User: The target is a pentapeptide repeat-containing protein from Actinomycetota.

Target sequence: MRSYKLLAVTAAGLLALSGCATAGSDTPNAQEGSVVNGCKIQPNTDCKGAKLAGADLHDANLSGANLEGADLTGTNLMSSNLTNANLSGAKVWYTDLQSADLTGAKTTGAEFANANLIHATCPDGSEAVNSQCPNV

Starting nanobody, numbered sequentially along the chain: QVQLVESGGGLVQPGGSLRLSCAASGFTFSQYFMSWVRQAPGEGFEWVSSIAWDGFTLDGDSAKGRFTTSRDDAKNTLYLQMSNLQPEDTGVYYCATSRYVMAIGSFESWGQGTQVTVSS

Folding the sequences together gives this model.
């Protein structure tokens, strides 16, 4: 068993990462400083190759984070701060990036497939059009 | 109104199989992620699996190698085929749905659950 089975279980309202924060309809910064599969959720964190598939990281501050080669399949990154993050080579499949800020993010070799980019800020600072960014 | 109704649970011996169904109504089923979540007696919820609108699946550790998740958009029905069931698989199995989140996050609606009991 891995602790992130518990994260999947808590998707029904018992989120392990929300234990220190208000668990109501909004949980701003609930993931701040928490550890998800060895990735500490904070600015400038080194989470190269992190296995974050299915994780709930909405509203997370990952500015400047190294997410090179990370698996973000099905990850909830809605309204997250990914400014200047390194997403090179990351697997961004079915990832929810609605309203996320990707300004300055490195996306070389990243695989964006079926990602939700509605209202996201693209790496070049433009707003996504039709859930797509020009550099992804 | 959104409605999710699970069925197919029951009593089964270790090593046995069950197929769960979730009948959905009140939303555009073909546009939503669908998920299975379970709760063992006295435990919190455990995510089992999710399936996207195009059939792509993401399985939790408990489901890998033993459970198969599928959907039939014509029948608005989600399925979970479970095999090689063990006592630790005992629990209430819930169907849940979300427009934007596949595996983790805020599920928008839940069913009432169906009981699966695996006992020797």
């Amino acid at each position: 068993m891995r602790s992130y089975k518990l994260l999947a279980v808590t998707a029904a309202g018992l989120l392990a990462l929300s234990g220190c924060a208000t668990a109501g309809s909004d949980t701003p910064n609930a993931q701040e400083g928490s550890v998800v599969n060895g990735c500490k959720i904070q600015p400038n964190t080194d989470c190269k190759g992190a296995k974050l598939a299915g994780a709930d990281l909405h509203d997370a501050n990952l500015s400047g984070a190294n997410l090179e080669g990370a698996d973000l399949t099905g990850t909830n990154l809605m309204s997250s701060n990914l400014t200047n993050a390194n997403l090179s080579g990351a697997k961004v499949w079915y990832t929810d990036l609605q309203s996320a800020d990707l300004t300055g993010a490195k996306t070389t070799g990243a695989e964006f497939a079926n990602a939700n980019l509605i209202h996201a800020t693209c790496p070049d600072g433009s707003e996504a059009v039709n859930s797509q960014c020009p550099n992804v | 109104q959104v409605q999710l109704v699970e069925s197919g649970g029951g009593l089964v011996q270790p090593g046995g199989s069950l197929r769960l169904s979730c009948a959905a109504s009140g939303f555009t089923f073909s546009q939503y992620f669908m998920s299975w979540v379970r709760q063992a007696p006295g435990e919190g919820f455990e995510w089992v699996s999710s399936i996207a609108w195009d059939g792509f699946t993401l399985d939790g550790d408990s489901a890998k190698g033993r459970f198969t998740t599928s959907r039939d958009d014509a029948k608005n029905t989600l399925y979970l085929q479970m095999s090689n069931l063990q006592p630790e698989d005992t629990g209430v199995y819930y169907c849940a749905t979300s427009r934007y989140v596949m595996a983790i996050g805020s599920f928008e609606s839940w069913g009432q659950g169906t009981q699966v009991t695996v006992s020797s």

Reply: All structures and outcomes here come from comparing computed predictions, not from measurements.

User: The binder's Val101, in CDR3, rests against target Asn76. In which direction does Val101Thr push predicted binding?

Reply: Upward, so this variant becomes the parent, the design that further edits build on. The binder repositions, and Thr101 meets target Asp96 instead. Threonine is close to valine in size but carries a hydroxyl, which probably suits this polar patch.

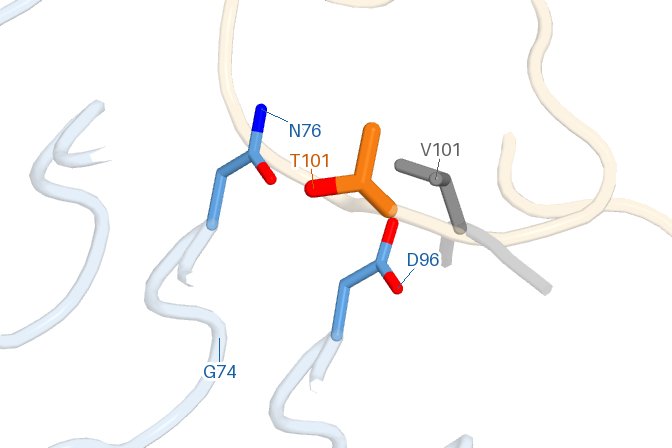
Val101Thr is shown with the old side chain in gray, the new one in orange, and target Gly74, Asn76 and Asp96 in blue. In every panel, a dashed line is a polar contact in that particular model; the text counts only contacts that most of the models share.

User: In CDR3, Gly105 grazes target Asp56, while Phe107 has no lasting target contact. How should Gly105Phe+Phe107Glu rank against the parent?

Reply: About level in predicted binding, so the parent stays. Phe105 only brushes target Leu6, and Glu107 finds no stable partner. In the altered pose, binder Met102 packs against target Tyr94, and binder Ala103 and Ile104 form backbone hydrogen bonds with target Gly74 and Gly54, respectively. These added contacts bring no clear benefit.

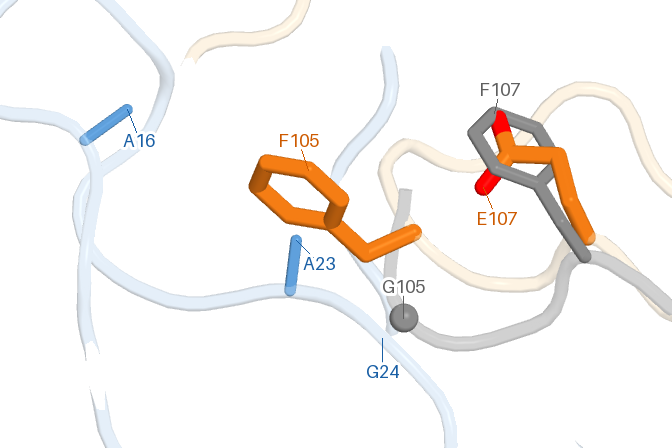
Gly105Phe+Phe107Glu is shown near target Ala16, Ala23 and Gly24, with the parent overlaid on the new pose.

User: Phe33 in CDR1 and Ala52 in CDR2 both lie against target Tyr94. Claim: Phe33Leu+Ala52Gly binds better than the parent. Agree or disagree?

Reply: Disagree; it is predicted to bind worse and is dropped. Leu33 still meets Tyr94, but Gly52 hardly reaches it. As the binder moves, its Tyr100 gains target Asn114 and Ala115, its Thr101 hydrogen-bonds to the backbone of target Gly74, and its Leu58 loses target Thr73. Smaller residues may enclose the tyrosine less well, though either edit could be responsible.

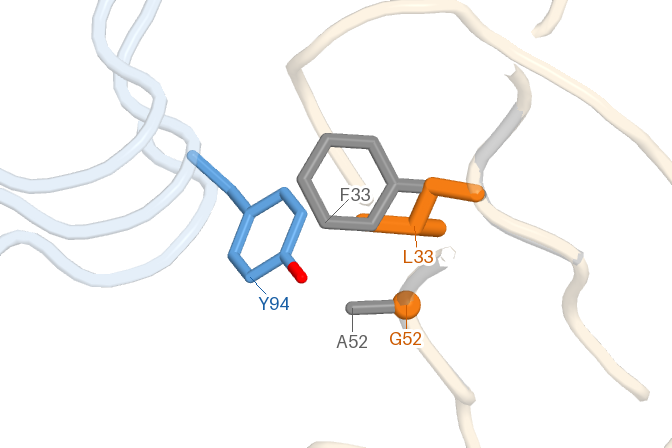
Phe33Leu+Ala52Gly is shown beside target Tyr94, with the parent overlaid on the new pose.

User: Back in CDR3, Thr101 contacts target Asp96, and Ile104 has no consistent partner. Tighter or looser binding after Thr101Gln+Ile104Ser?

Reply: Much tighter, as modelled, and this becomes the parent. In a shifted pose, Gln101 spans target Asn76 and Asp96, while Ser104 lightly touches target Asp56 and Asn76. Binder Met102 and Ala103 gain packing against target Tyr94 and Gly54, respectively, although binder Ser106 loses a hydrogen bond to Asn76. A longer amide and a small hydroxyl plausibly fit this polar surface, but this variant alone cannot divide the credit.

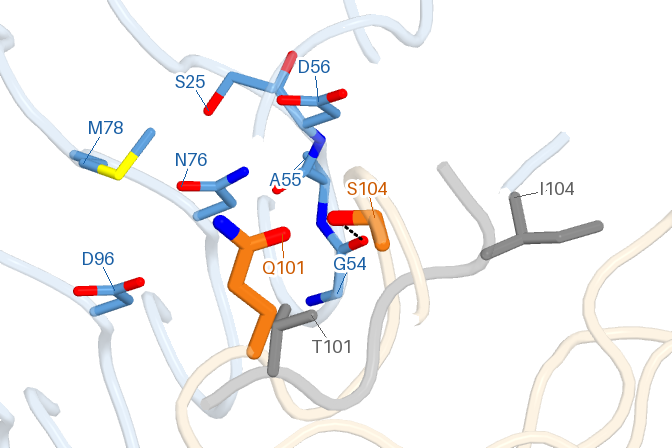
Thr101Gln+Ile104Ser is shown among target Asp56, Asn76, Met78 and Asp96.

User: Met102 in CDR3 sits against target Gly74 and Tyr94, and Ser104 skims target Asp56 and Asn76. Does Met102Phe+Ser104Phe tend to improve or spoil binding?

Reply: It is predicted to spoil it badly, so the parent stays. Phe102 keeps methionine's partners, and Phe104 reaches target Leu6. However, the binder moves, and its Trp53, Tyr100 and Ala103 lose their packing against target Tyr94, Ile118 and Gly54, respectively. One or both rigid rings may be too bulky for the loop to sit as before.

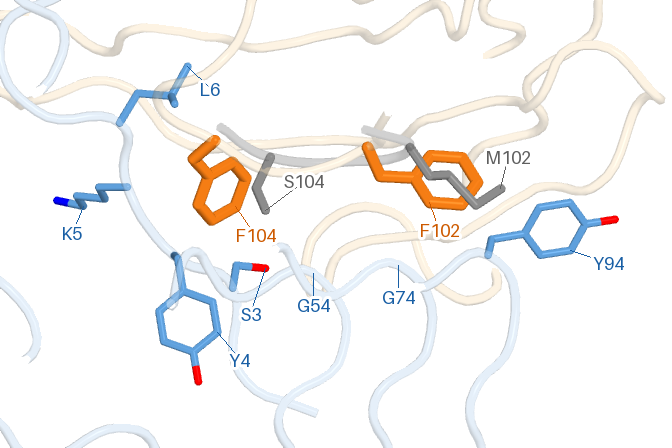
Met102Phe+Ser104Phe is shown with target Leu6, Gly54, Gly74 and Tyr94.

User: Leu58 in CDR2 touches target Ala53 and Thr73, and Gly105 in CDR3 brushes target Thr27 and Asp56. Which way does Leu58Gln+Gly105Glu push binding?

Reply: Sharply downward in the prediction, and neither edit is kept. The binder cannot be placed reliably, so its new contacts are unknown. Losing leucine's nonpolar packing could hurt, as could bringing a negative charge near Asp56.

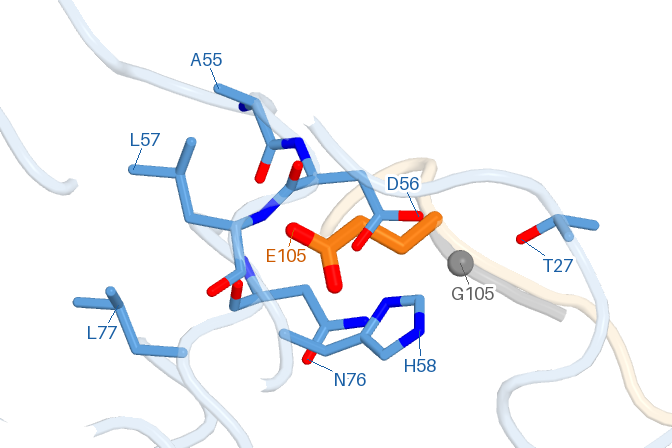
Gly105Glu is shown near target Thr27, Asp56 and His58, with the variant superimposed on the parent's pose.

User: Trp53 in CDR2 lies against target Tyr94 and Asn114. Where should Trp53Ser rank relative to the parent?

Reply: Far below it in predicted binding, so tryptophan stays. The pose changes, and Ser53 makes no lasting contact with the target. The broad indole ring probably supplies packing that a small polar side chain cannot replace.

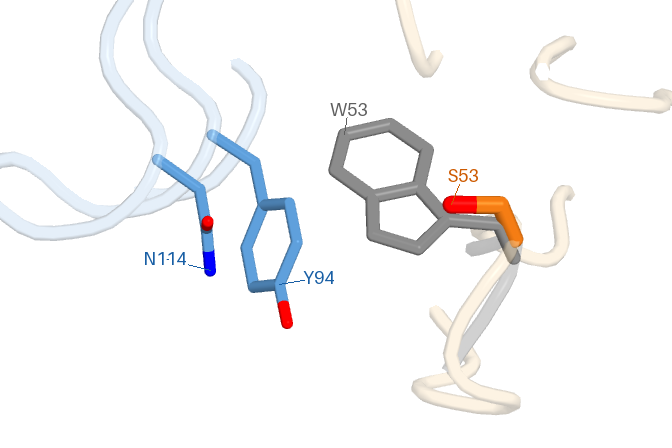
Trp53Ser is shown with target Tyr94 and Asn114.

User: Phe56 in CDR2 contacts target Thr73, Trp93 and Tyr94. Claim: Phe56Met is a better binder than the parent. Agree or disagree?

Reply: Disagree; its computed binding is worse, and it is set aside. The binder shifts, and Met56 retains only Tyr94. Methionine is also hydrophobic, so the loss suggests that a flat ring matters beside the target's two aromatic residues.

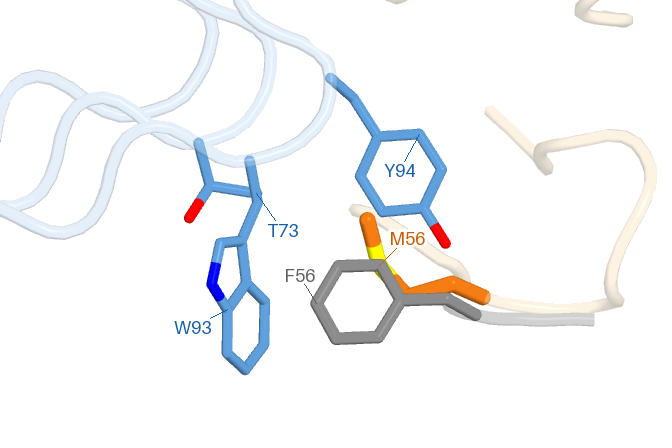
Phe56Met is shown with target Thr73, Trp93 and Tyr94.

User: Ser104 in CDR3 makes only glancing contact with target Asp56 and Asn76. Tighter or looser after Ser104Ile, which restores the starting residue?

Reply: Looser, by prediction, so serine stays. In a changed pose, Ile104 packs against target Leu7, Ala8, Gly54 and Asp56, so more contact need not mean a better fit. Because binder Gln101 is unchanged, this shows that serine itself contributes, perhaps because a small polar group is easier to accommodate beside Asp56.

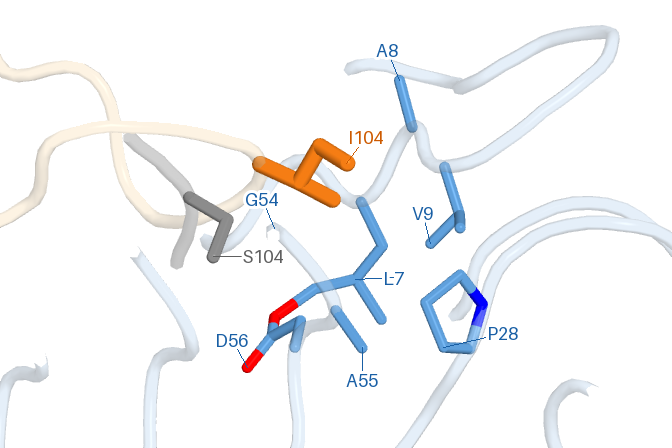
Ser104Ile is shown with target Leu7, Ala8, Gly54 and Asp56.

User: In CDR3, Gly105 grazes target Thr27 and Asp56, and Ser106 skims target Ser25, Asp26 and Thr27. Does Gly105Pro+Ser106Asn tend to improve or spoil binding?

Reply: It seems to do neither in the prediction, and the parent is retained. The pose adjusts, with Pro105 resting against Asp56 and Asn106 just reaching it. This stretch appears to tolerate some uncharged replacements, perhaps because its original contacts are so light.

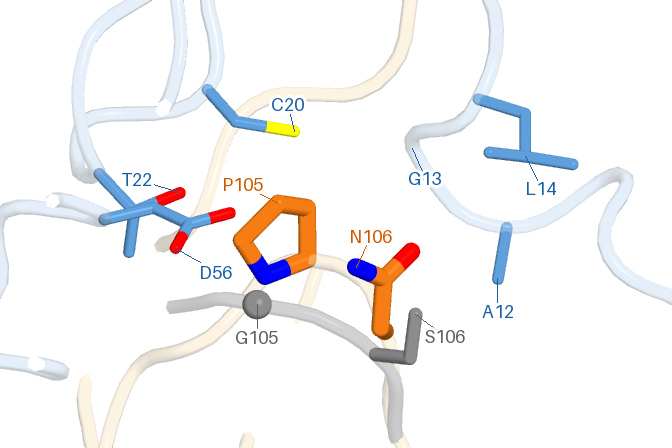
Gly105Pro+Ser106Asn is shown near target Leu14, Thr22 and Asp56, with the parent overlaid on the new pose.

User: Phe107 in CDR3 has no persistent contact with the target. In which direction does Phe107Arg push binding?

Reply: Steeply downward, as computed, and the edit is discarded. No dependable pose emerges, and direct contacts do not explain the loss. Arginine might disturb the loop's shape or charge balance. The earlier variant containing Phe107Glu comes out about level with its own parent, so phenylalanine is not always required here.

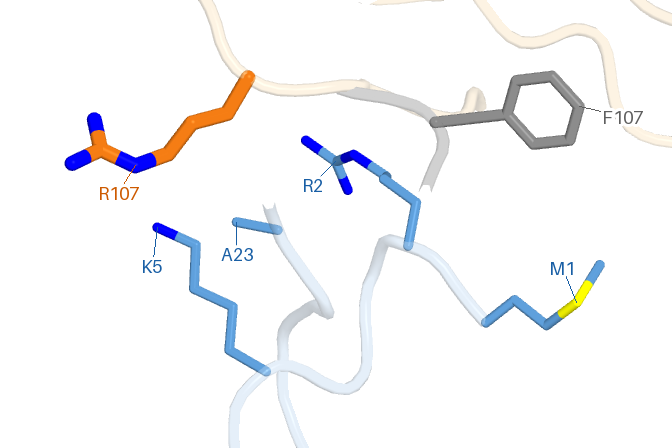
Phe107Arg is shown near target Met1, Arg2, Lys5 and Ala23, with the variant superimposed on the parent's pose.

User: In CDR2, Trp53 meets target Tyr94 and Asn114, while Asp54 both packs against and hydrogen-bonds to that tyrosine. How should Trp53Asn+Asp54Leu rank against the parent?

Reply: Far below it in expected binding, so the parent stands. The placement is too uncertain to describe new contacts. The pair removes both a large ring and a hydrogen-bonding side chain. Given Trp53Ser, losing the ring could be enough, which leaves the importance of Asp54 unresolved.

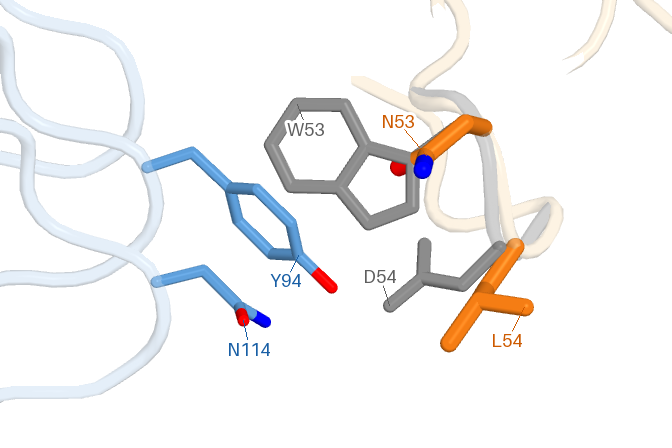
Trp53Asn+Asp54Leu is shown near target Tyr94 and Asn114, with the variant superimposed on the parent's pose.

User: Binder Phe56 rests against target Thr73, Trp93 and Tyr94, and binder Gly105 brushes target Thr27 and Asp56. Claim: Phe56Leu+Gly105Glu binds better than the parent. Agree or disagree?

Reply: Disagree; it is predicted to bind far worse and is not kept. In the new pose, Leu56 holds Trp93 and Tyr94 but loses Thr73. Glu105 meets target Leu7, Thr10 and Asp56, placing two negative charges close together. Repulsion and the missing ring are both plausible causes, and their effects cannot be separated here.

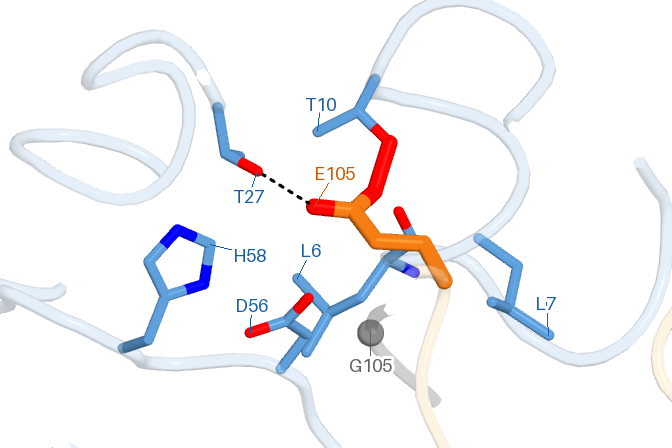
Gly105Glu is shown near target Leu7, Thr10 and Asp56, with the parent overlaid on the new pose.

User: Binder Trp53 contacts target Tyr94 and Asn114, and binder Gln101 spans target Asn76 and Asp96. Tighter or looser after Trp53Leu+Gln101Thr?

Reply: Much looser, as modelled, so neither edit carries forward. Leu53 has no stable partner, and Thr101 reaches only Asp96. The binder moves: its Phe33 loses target Tyr94, its Tyr100 loses target Ile118, and its Ala103 trades target Gly54 for Asn76. Both replacements are shorter and may lack the necessary reach, although neither can be blamed alone.

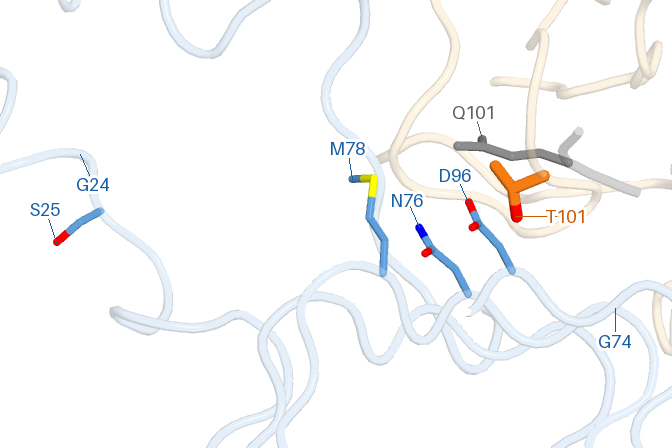
Gln101Thr is shown with target Gly74, Asn76, Met78 and Asp96.

User: Phe33 in CDR1 lies against target Tyr94. Is Phe33Glu likely to improve or spoil binding?

Reply: It is expected to spoil it severely, and the parent stays. The prediction gives no trustworthy arrangement from which to read contacts. A carboxylate is probably a poor substitute for a nonpolar ring here, since burying a charge against the tyrosine would be costly.

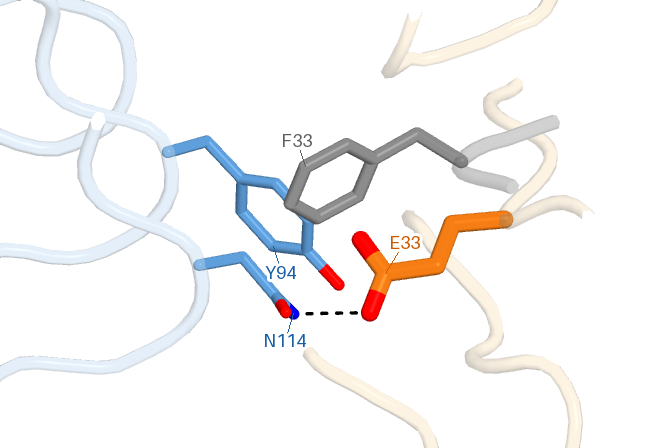
Phe33Glu is shown with target Tyr94 and Asn114.

User: Phe33His replaces that same binder ring next to target Tyr94. Which way does it push binding?

Reply: Downward, according to the prediction, so phenylalanine remains. His33 only grazes Tyr94, and as the pose changes, binder Trp53 loses its packing against target Tyr94 and Asn114. Histidine's smaller, more polar ring seems unable to hold this aromatic cluster together.

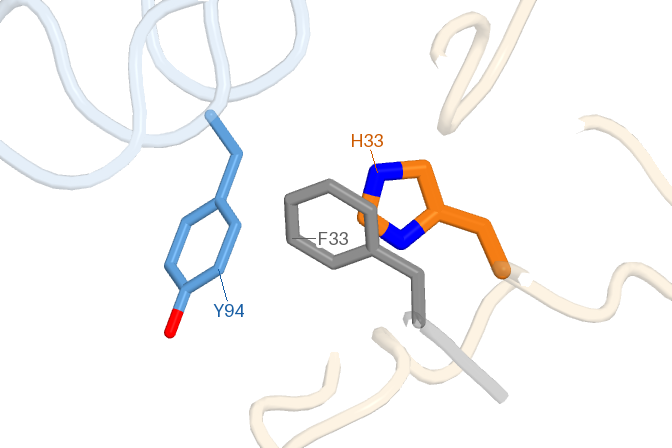
Phe33His is shown beside target Tyr94.

User: Which design comes out best overall?

Reply: The one carrying Val101Gln+Ile104Ser relative to the start. It is predicted to bind far better than the starting nanobody, and its interface is modelled with confidence.

Final sequence: QVQLVESGGGLVQPGGSLRLSCAASGFTFSQYFMSWVRQAPGEGFEWVSSIAWDGFTLDGDSAKGRFTTSRDDAKNTLYLQMSNLQPEDTGVYYCATSRYQMASGSFESWGQGTQVTVSS

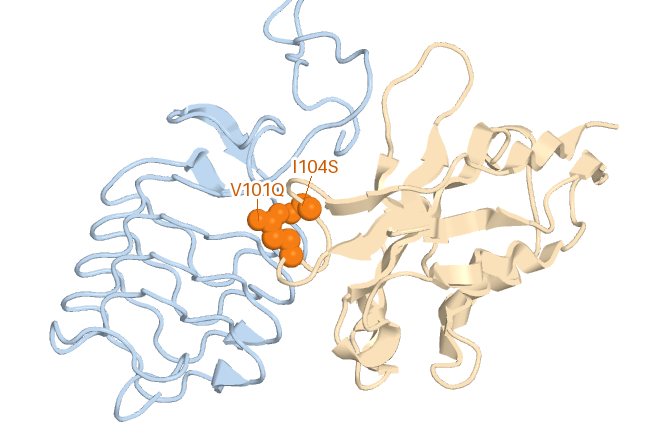
The whole final complex is shown with the target in pale blue, the binder in pale orange, and the Val101Gln+Ile104Ser side chains as orange spheres.

User: What does this target want from a binder?

Reply: The predictions favor a binder that surrounds target Tyr94, here using Phe33, Ala52, Trp53, Asp54, Phe56 and Met102. Single edits support large aromatic side chains at binder positions 33, 53 and 56. Ala52, the hydrogen-bonding Asp54, the flexible Met102 and the nearby nonpolar Leu58 look worth keeping, though they change only in paired edits. Binder Tyr100 and Ala103 extend the interface to target Ile118 and Gly54, but are never varied.

Along the target's polar patch of Asp56, Asn76 and Asp96, the predictions favor neutral polar residues in CDR3, with a long glutamine at 101 alongside a small serine at 104. They disfavor shrinking the aromatic cluster, placing a charge at 33, a bulky hydrophobic residue at 104 or arginine at 107. Glutamate at 105, close to target Asp56, also looks risky, although it appears only together with other edits.